# Substitutions in an antibody Fv against a Helicobacter DUF1353 domain-containing protein

Target sequence, possibly a single domain of the protein: MRSFTSELRLIMSDKGESITLLEGFYYYRAPLRLDIMGEKLEHCIIVPKGFRSDGFSNFGAHFFVNKFGRGLKCAILHDYLCEQFHKGKISRKEADEIFLESMLETKAFNPLKARLIYACVRAFALLKGYE

Starting Fv: VH: EVQLQESGPSLVKPSQTLSLTCSVTGDSVTSRAYSWIRKFPGNKLEYMGYINAKGNTGYHPSLKSRISITRDTSKNQYYLQLNSVTTEDTATYYCARGNDGYWGQGTSVTVSS VL: DIVLTQSPATLSVTPGDSVSLSCRASQSDDNYIHWYQQKSHESPRLLIKYVVRLESGIPSRFSGSGSGTDFTLSINSVETEDFGMYFCQQVSRKTITFGGGTKLEIK

This is the structural model for those sequences.
């Protein structure tokens, strides 16, 4: 089952320009994978304790500002995956696709809004030349 | 409630074949993958192998020449056969289902003259 | 051929202490780490699946973390029933392997 599994605990900087996680959280996702035994292998993405998101306060503020819970976790997950993209661990396209997936699967936004947010993020990534 | 129970000899002589049975209740032996794991003296665990729902097997590379895992669906049991045992095969043997935490109680097997 | 190295081999603590047990994988590929506890004369008990997922019925003082090759089981305020062996297990599309274990014992 795709879900976030813990409460969000964080510190926000004095100017509201960054957040730092006090506790990690994780996102369980599909698609289904199988282990060597043919048993279901769940995929989990871990956003670690101490993760800092520096661009959160400015980017997408109008789309996210008044949402608590799953919408905020989706945004933090995406910031983390974008960091992993810069480290060469994941493509930007895959990071953005996981962002859309998390918004839809956790019902953080209605499907039309989620897809609009995704389109904006993809357009920004393509303008920056990210893959 | 899924339960697994190991059975078989507690003493086997070197060069003989170790044969163990796992009896499964509360689930079909063909519904999931089922495994054999052993714990050596000194508290080291070794994953030995599995038989999956389709009946395909996979084995630890160090055991591949000597190990066989089979099943009998009419008895809802699966089996471990380990050929040419030595004293280094002395261990507690466990059966287990998949990766979901259902283990048997274990059976102690000693290999000695 | 993934090797899981657990450290320390033995950890002596007083009840109430908080502890961290390390599991390191020799490769960074697809490490889905599970954690087991085994007390004397008992079968292994599954504590955590997929690095962080606490199994049903396991006390919240247990938690997991890590990524890549470095994974940690944490016990916040150890209780007397927590003493015993702890094993990490890697399960992937290619392999299943146990770590060498850490013994948690009373000081």
């Amino acid at each position: 089952m795709r879900s976030f599994t813990s409460e969000l605990r964080l510190i926000m900087s004095d100017k509201g320009e960054s957040i730092t996680l006090l506790e990690g959280f994780y996102y369980y996702r599909a698609p289904l994978r199988l282990d060597i035994m043919g048993e279901k292998l769940e995929h989990c993405i871990i956003v670690p304790k101490g993760f800092r998101s520096d661009g959160f306060s400015n980017f997408g503020a109008h789309f996210f500002v008044n949402k608590f819970g799953r919408g905020l976790k989706c945004a933090i997950l995406h910031d983390y995956l974008c960091e992993q993209f810069h480290k060469g661990k994941i493509s930007r396209k895959e990071a953005d696709e996981i962002f859309l997936e998390s918004m839809l699967e956790t019902k953080a936004f209605n499907p039309l809004k989620a897809r609009l947010i995704y389109a904006c993020v993809r357009a920004f990534a393509l303008l920056k030349g990210y893959e | 409630e899924v339960q697994l129970q190991e059975s078989g000899p507690s003493l086997v002589k070197p060069s003989q074949t170790l044969s163990l049975t796992c009896s499964v209740t509360g689930d079909s032996v063909t519904s999931r993958a089922y495994s054999w794991i052993r714990k050596f003296p000194g508290n080291k665990l070794e994953y030995m192998g599995y038989i999956n729902a389709k009946g395909n097997t996979g084995y630890h590379p160090s055991l591949k020449s000597r190990i066989s895992i089979t099943r009998d669906t009419s008895k809802n049991q699966y089996y471990l056969q380990l050929n040419s045992v030595t004293t280094e095969d002395t261990a507690t043997y466990y059966c287990a289902r998949g990766n979901d935490g259902y283990w048997g109680q274990g059976t102690s097997v000693t290999v000695s003259s | 051929d993934i090797v899981l190295t657990q450290s320390p081999a033995t950890l002596s603590v007083t009840p109430g202490d908080s502890v961290s047990l390390s599991c390191r994988a020799s490769q960074s590929d697809d490490n889905y780490i599970h954690w087991y506890q085994q007390k004397s004369h008992e079968s292994p008990r599954l504590l955590i699946k997929y690095v962080v997922r606490l199994e049903s019925g396991i006390p919240s003082r247990f938690s997991g973390s890590g990524s890549g090759t470095d994974f940690t089981l944490s016990i916040n305020s150890v209780e007397t029933e927590d003493f015993g062996m702890y094993f990490c297990q890697q399960v992937s599309r290619k392999t299943i392997t146990f770590g060498g274990g850490t013994k948690l014992e009373i000081k």

The modelled site comprised target strand residues Y26, Y28, H43, C44 and I46, and loop residues R2, R33–M37, E39–E42 and P48. Numbering is sequential along each chain and follows no antibody scheme. All structures and effects reported here were computed rather than measured.

## 1. Light-chain S92D

This CDR-L3 substitution increased predicted affinity, and the mutant became the running best. The starting Fv could not be placed reliably on the target, whereas D92 formed a backbone-to-backbone hydrogen bond with target I36. Serine has the same backbone, so the bond alone did not explain the advantage of aspartate.

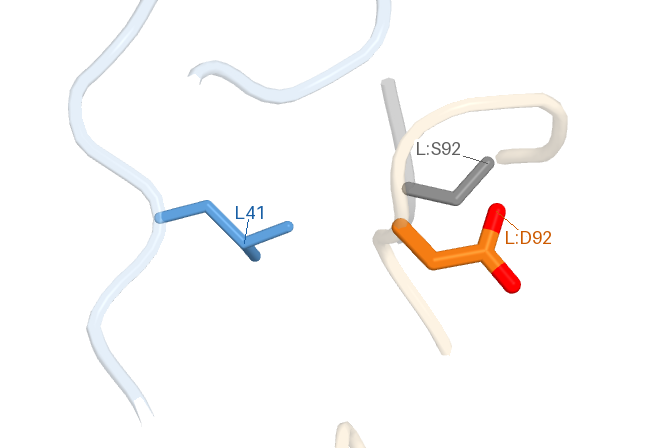
Light-chain S92D, with the old side chain in gray, the new one in orange and target L41 in blue. Here and below, any dashes link polar atoms that lie close in one sampled model; a bond that most other predictions lack is treated as absent in the text.

## 2. Heavy-chain N99H

N99H, in CDR-H3, left predicted affinity about the same and was not kept. Asparagine had grazed target D35 and M37; histidine rested against M37. Meanwhile, light-chain R53 lost its packing and backbone hydrogen bond with target Y28, possibly offsetting the closer fit.

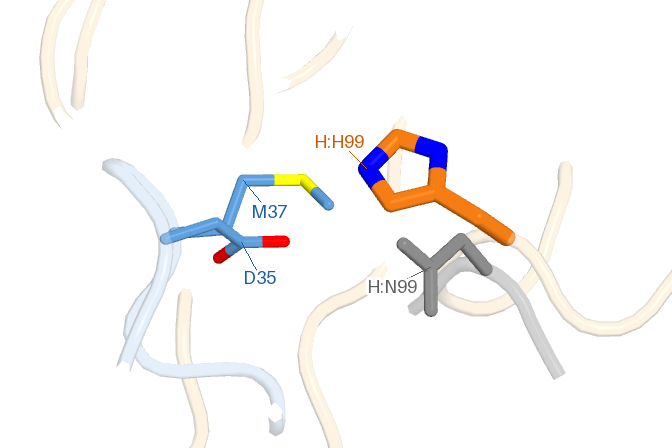
Heavy-chain N99H with target D35 and M37.

## 3. Heavy-chain N99Y

Tyrosine at the same position was disfavored by the calculation. Asparagine's light contacts with target D35 and M37 gave way to a complex with no dependable arrangement. The large, rigid ring may have fitted poorly beside this target loop.

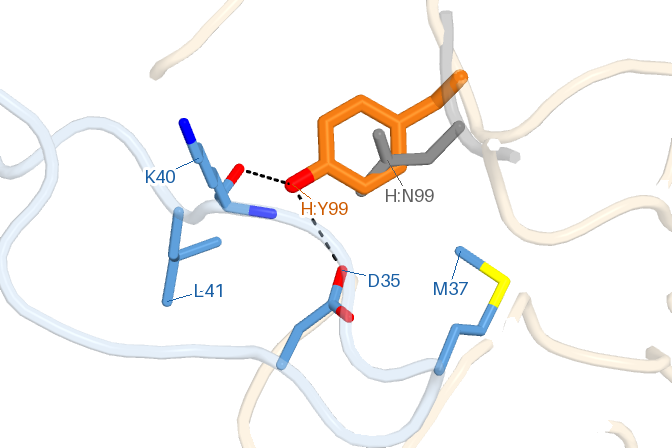
Heavy-chain N99Y with target D35, M37, K40 and L41.

## 4. Light-chain R93H

The calculation was indifferent to R93H in CDR-L3, so arginine stayed. Histidine removed a positive charge from beside target R33 and brushed L34, D35, I36 and L41. Any relief of repulsion may have been cancelled by lost packing between light-chain Y50 and target L41.

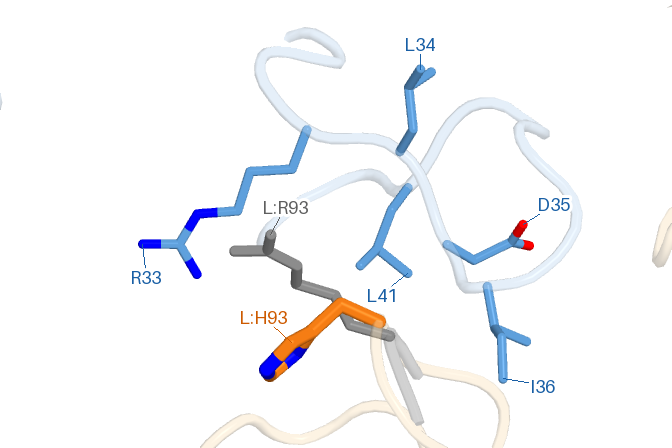
Light-chain R93H with target R33–I36 and L41.

## 5. Light-chain V52I

Predicted affinity hardly moved with V52I in CDR-L2, and the running best stood. Both side chains lay against target Y26. The larger isoleucine found no new partner, while light-chain Y50 lost its packing with target L41 and light-chain R53 its backbone hydrogen bond to target Y28.

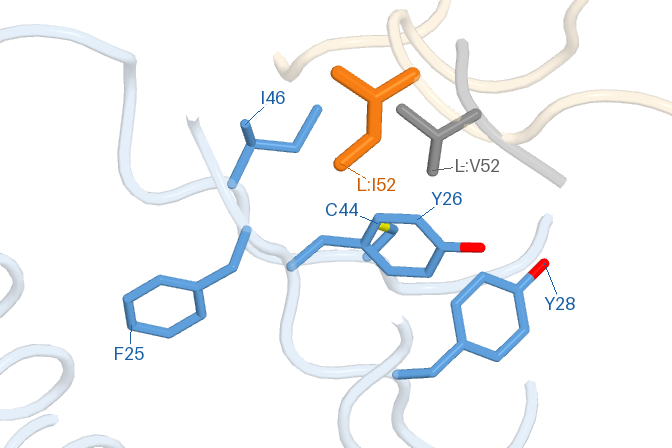
Light-chain V52I with target Y26, Y28, C44 and I46.

## 6. Light-chain D92F

D92F decreased predicted affinity. With aspartate, the CDR-L3 backbone had bonded to that of target I36; with phenylalanine, the Fv had no reliable placement. A bulky hydrophobic group may have disturbed the loop geometry behind that bond.

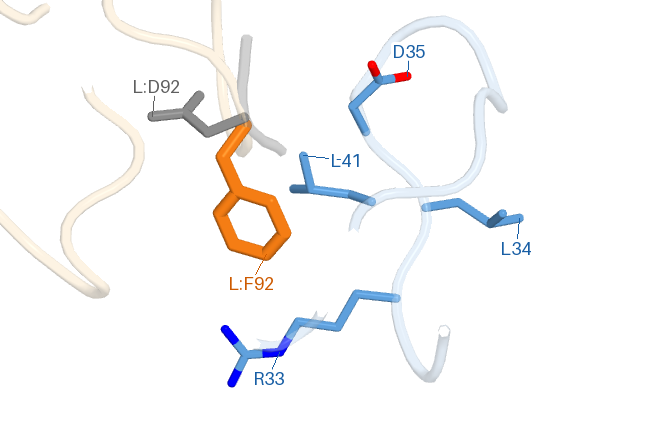
Light-chain D92F with target R33, L34, D35 and L41.

## 7. Heavy-chain R32Y

The calculation disfavored R32Y in CDR-H1. Arginine had lain along target E39 and formed a salt bridge with it, but the mutant's position on the target was uncertain. Neutral tyrosine cannot replace that charge pairing, which probably contributed to the decline.

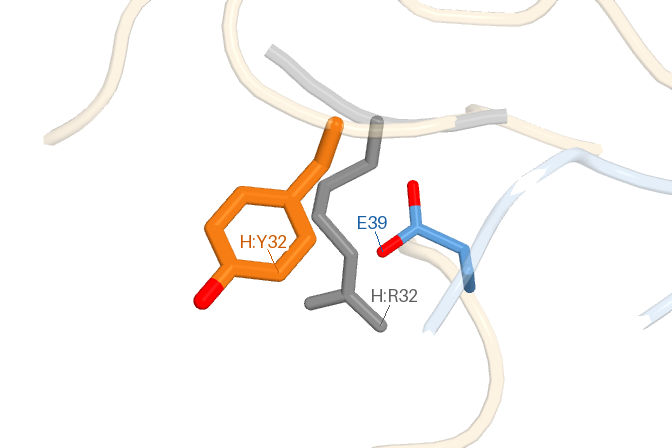
Heavy-chain R32Y with target E39.

## 8. Light-chain I96G

Predicted affinity decreased with I96G in CDR-L3. Isoleucine had made hydrophobic contact with target I36 and M37, and no well-defined complex emerged with glycine. Removing the side chain likely cost that packing and may also have loosened the loop.

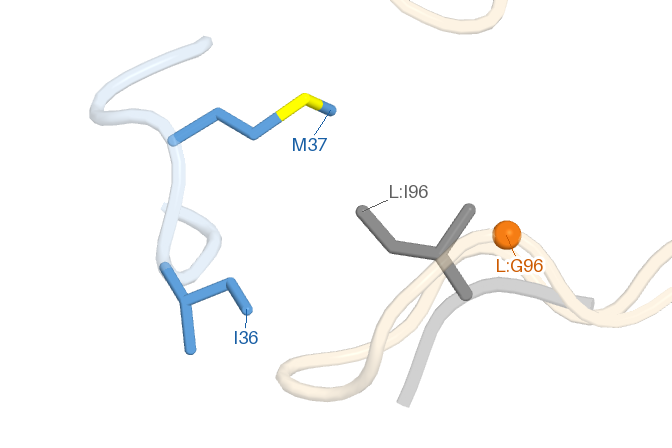
Light-chain I96G with target I36 and M37.

## 9. Light-chain V52D

V52D was disfavored by the calculation. Valine had sat against target Y26, whereas the aspartate mutant could not be positioned with confidence. Partly burying a negative charge beside an aromatic ring may have been too costly.

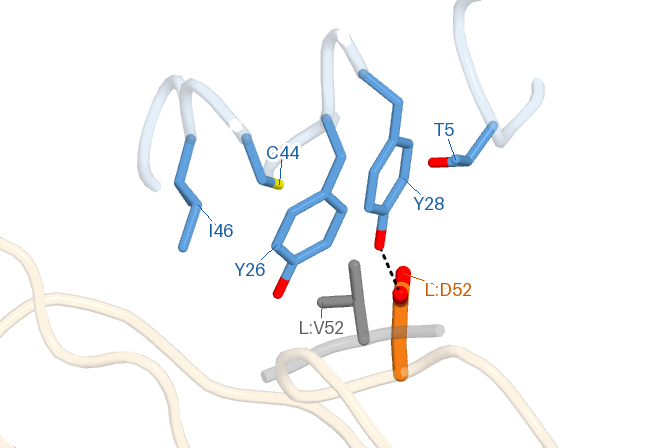
Light-chain V52D with target Y26, Y28, C44 and I46.

## 10. Light-chain D29R

This charge reversal in CDR-L1 had little effect on predicted affinity and was not carried forward. Neither residue made a persistent target contact, consistent with a position outside the interface.

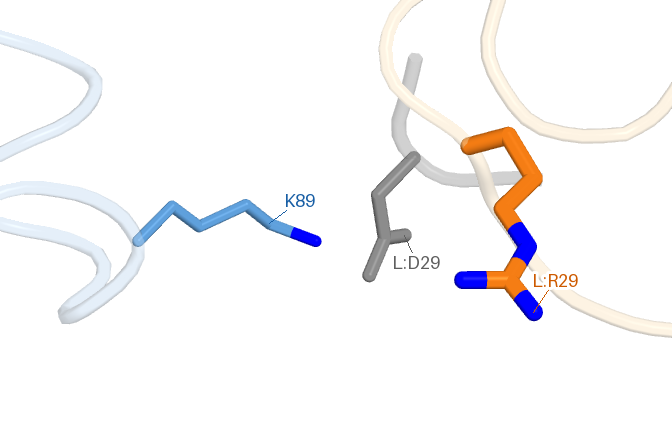
Light-chain D29R with target K89.

## 11. Heavy-chain N99R

N99R was neither favored nor disfavored by the calculation, and asparagine remained. In place of glancing contacts with target D35 and M37, arginine formed a salt bridge with D35 and a hydrogen bond to the K40 backbone. As with histidine, however, light-chain R53 lost its packing and backbone bond with target Y28, suggesting a trade between two parts of the site.

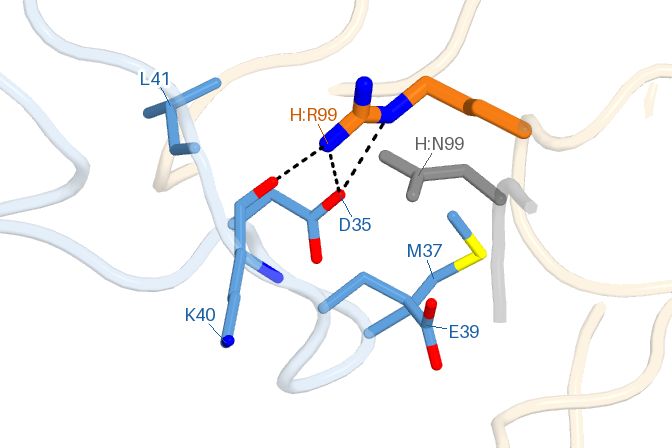
Heavy-chain N99R with target D35, M37 and E39–L41.

## 12. Light-chain Y32A

Predicted affinity increased with Y32A in CDR-L1, making light-chain Y32A/S92D the running best. Tyrosine had pressed against target L41 and H43, while alanine only just reached L41. Reduced contact did not itself explain the gain; removing the ring may have let neighboring loops settle more comfortably.

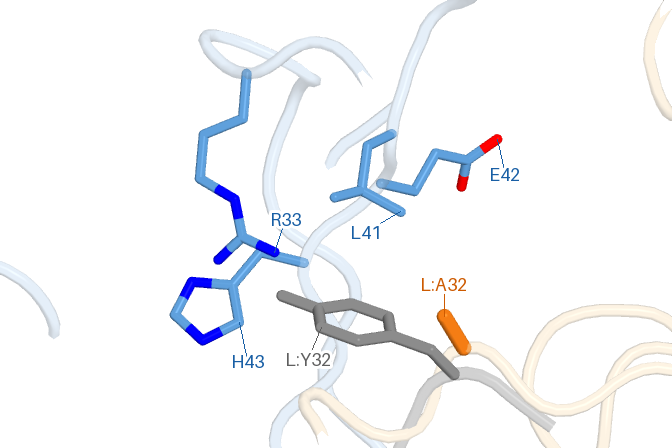
Light-chain Y32A with target R33, L41, E42 and H43.

## 13. Heavy-chain Y50L

The calculation strongly disfavored Y50L in CDR-H2. Tyrosine had covered target I36 and M37 and hydrogen-bonded to the I36 backbone; the leucine mutant had no trustworthy placement. Leucine is hydrophobic but lacks both the ring and the hydroxyl, and either loss could have mattered.

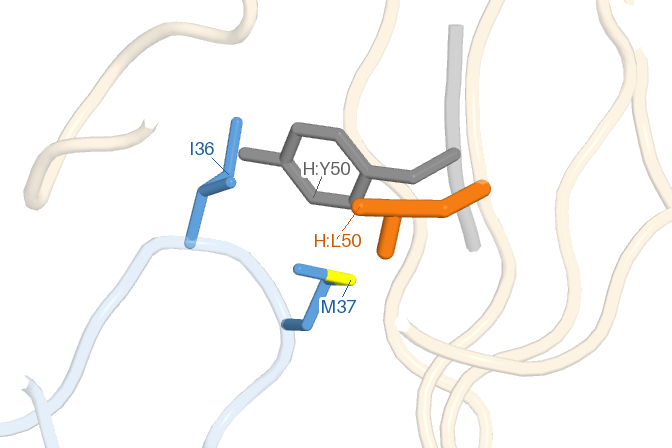
Heavy-chain Y50L with target I36 and M37.

## 14. Light-chain V52S

V52S produced a large increase in predicted affinity and joined the running best. Valine, in this background, had contacted target Y26 and Y28; serine retained only Y26. Light-chain D30 gained a backbone-to-backbone hydrogen bond with target C44, and light-chain N31 settled against the same residue. Light-chain Y50 lost its bond to the target K40 backbone, and light-chain S67 its packing with target I46.

A small, uncharged side chain may have let CDR-L1 approach the target strand. That would fit the results for the larger isoleucine and charged aspartate, although both were tried before Y32A.

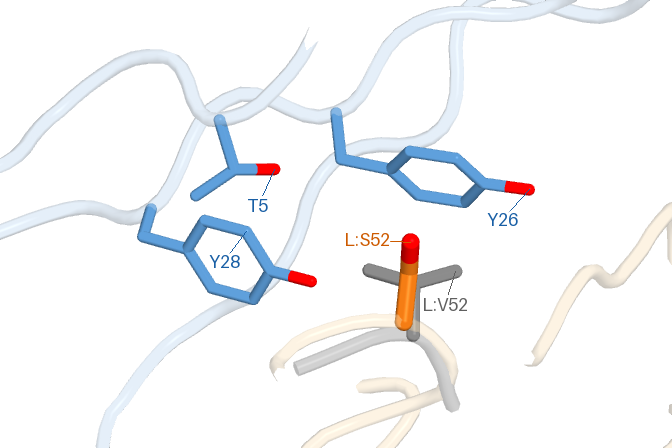
Light-chain V52S with target T5, Y26 and Y28.

## 15. Light-chain K49R

The framework substitution K49R left predicted affinity essentially unchanged and was not adopted. Both basic residues merely skimmed target Y28. Light-chain R53 gained packing with that tyrosine while heavy-chain N99 lost a hydrogen bond to target D35, changes that may have balanced.

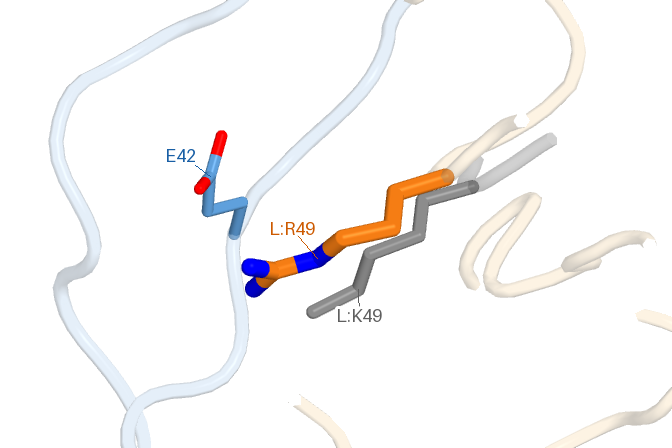
Light-chain K49R with target E42.

## 16. Light-chain I96V

I96V was neutral in the calculation, so isoleucine was retained. Valine kept the contact with target M37 but lost that with I36. New packing of light-chain V51 against target C44, and of light-chain R53 against target Y28, may have compensated.

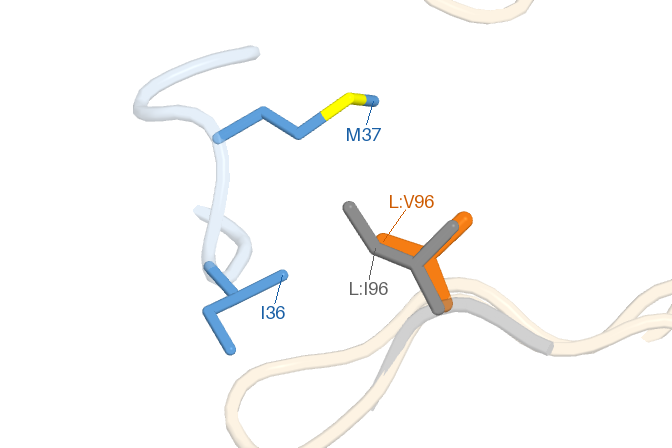
Light-chain I96V with target I36 and M37.

## The final design and the target's preferences

The overall best design was light-chain Y32A/V52S/S92D: VH: EVQLQESGPSLVKPSQTLSLTCSVTGDSVTSRAYSWIRKFPGNKLEYMGYINAKGNTGYHPSLKSRISITRDTSKNQYYLQLNSVTTEDTATYYCARGNDGYWGQGTSVTVSS VL: DIVLTQSPATLSVTPGDSVSLSCRASQSDDNAIHWYQQKSHESPRLLIKYVSRLESGIPSRFSGSGSGTDFTLSINSVETEDFGMYFCQQVDRKTITFGGGTKLEIK

Its predicted affinity was far higher than that of the starting Fv, although confidence in the modelled interface was only moderate.

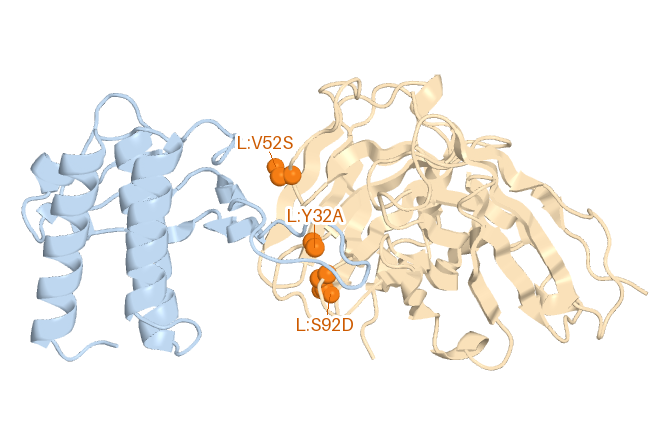
The whole final complex, with the target in pale blue, the binder in pale orange and side chains that differ from the start as orange spheres.

The predictions favored hydrophobic cover for target I36 and M37. Heavy-chain Y50 supplied a ring and a hydrogen bond, and light-chain position 96 an aliphatic side chain, either isoleucine or valine. Nearby, they favored positively charged heavy-chain R32 opposite target E39, and aspartate at light-chain 92, whose backbone paired with target I36.

Along the target strands, the calculation preferred small, uncharged residues at light-chain 32 and 52. Hydrogen bonds involving the backbone linked light-chain D30 and N31 to target C44, light-chain Y50 and R53 to target Y28, and light-chain G66 to target Y26. Salt bridges joined light-chain D30 to target R33 and light-chain R53 to target E42. These bonding positions were not themselves varied, so their importance was inferred from the structure.

The predictions argued against tyrosine at heavy-chain 32 or 99, leucine at heavy-chain 50, and, in the light chain, aspartate at 52, phenylalanine at 92 or glycine at 96. Added contacts at heavy-chain 99 brought no net benefit. Overall, they favored preserving the hydrophobic and charged anchors on the target loop while reducing bulk beside its strands.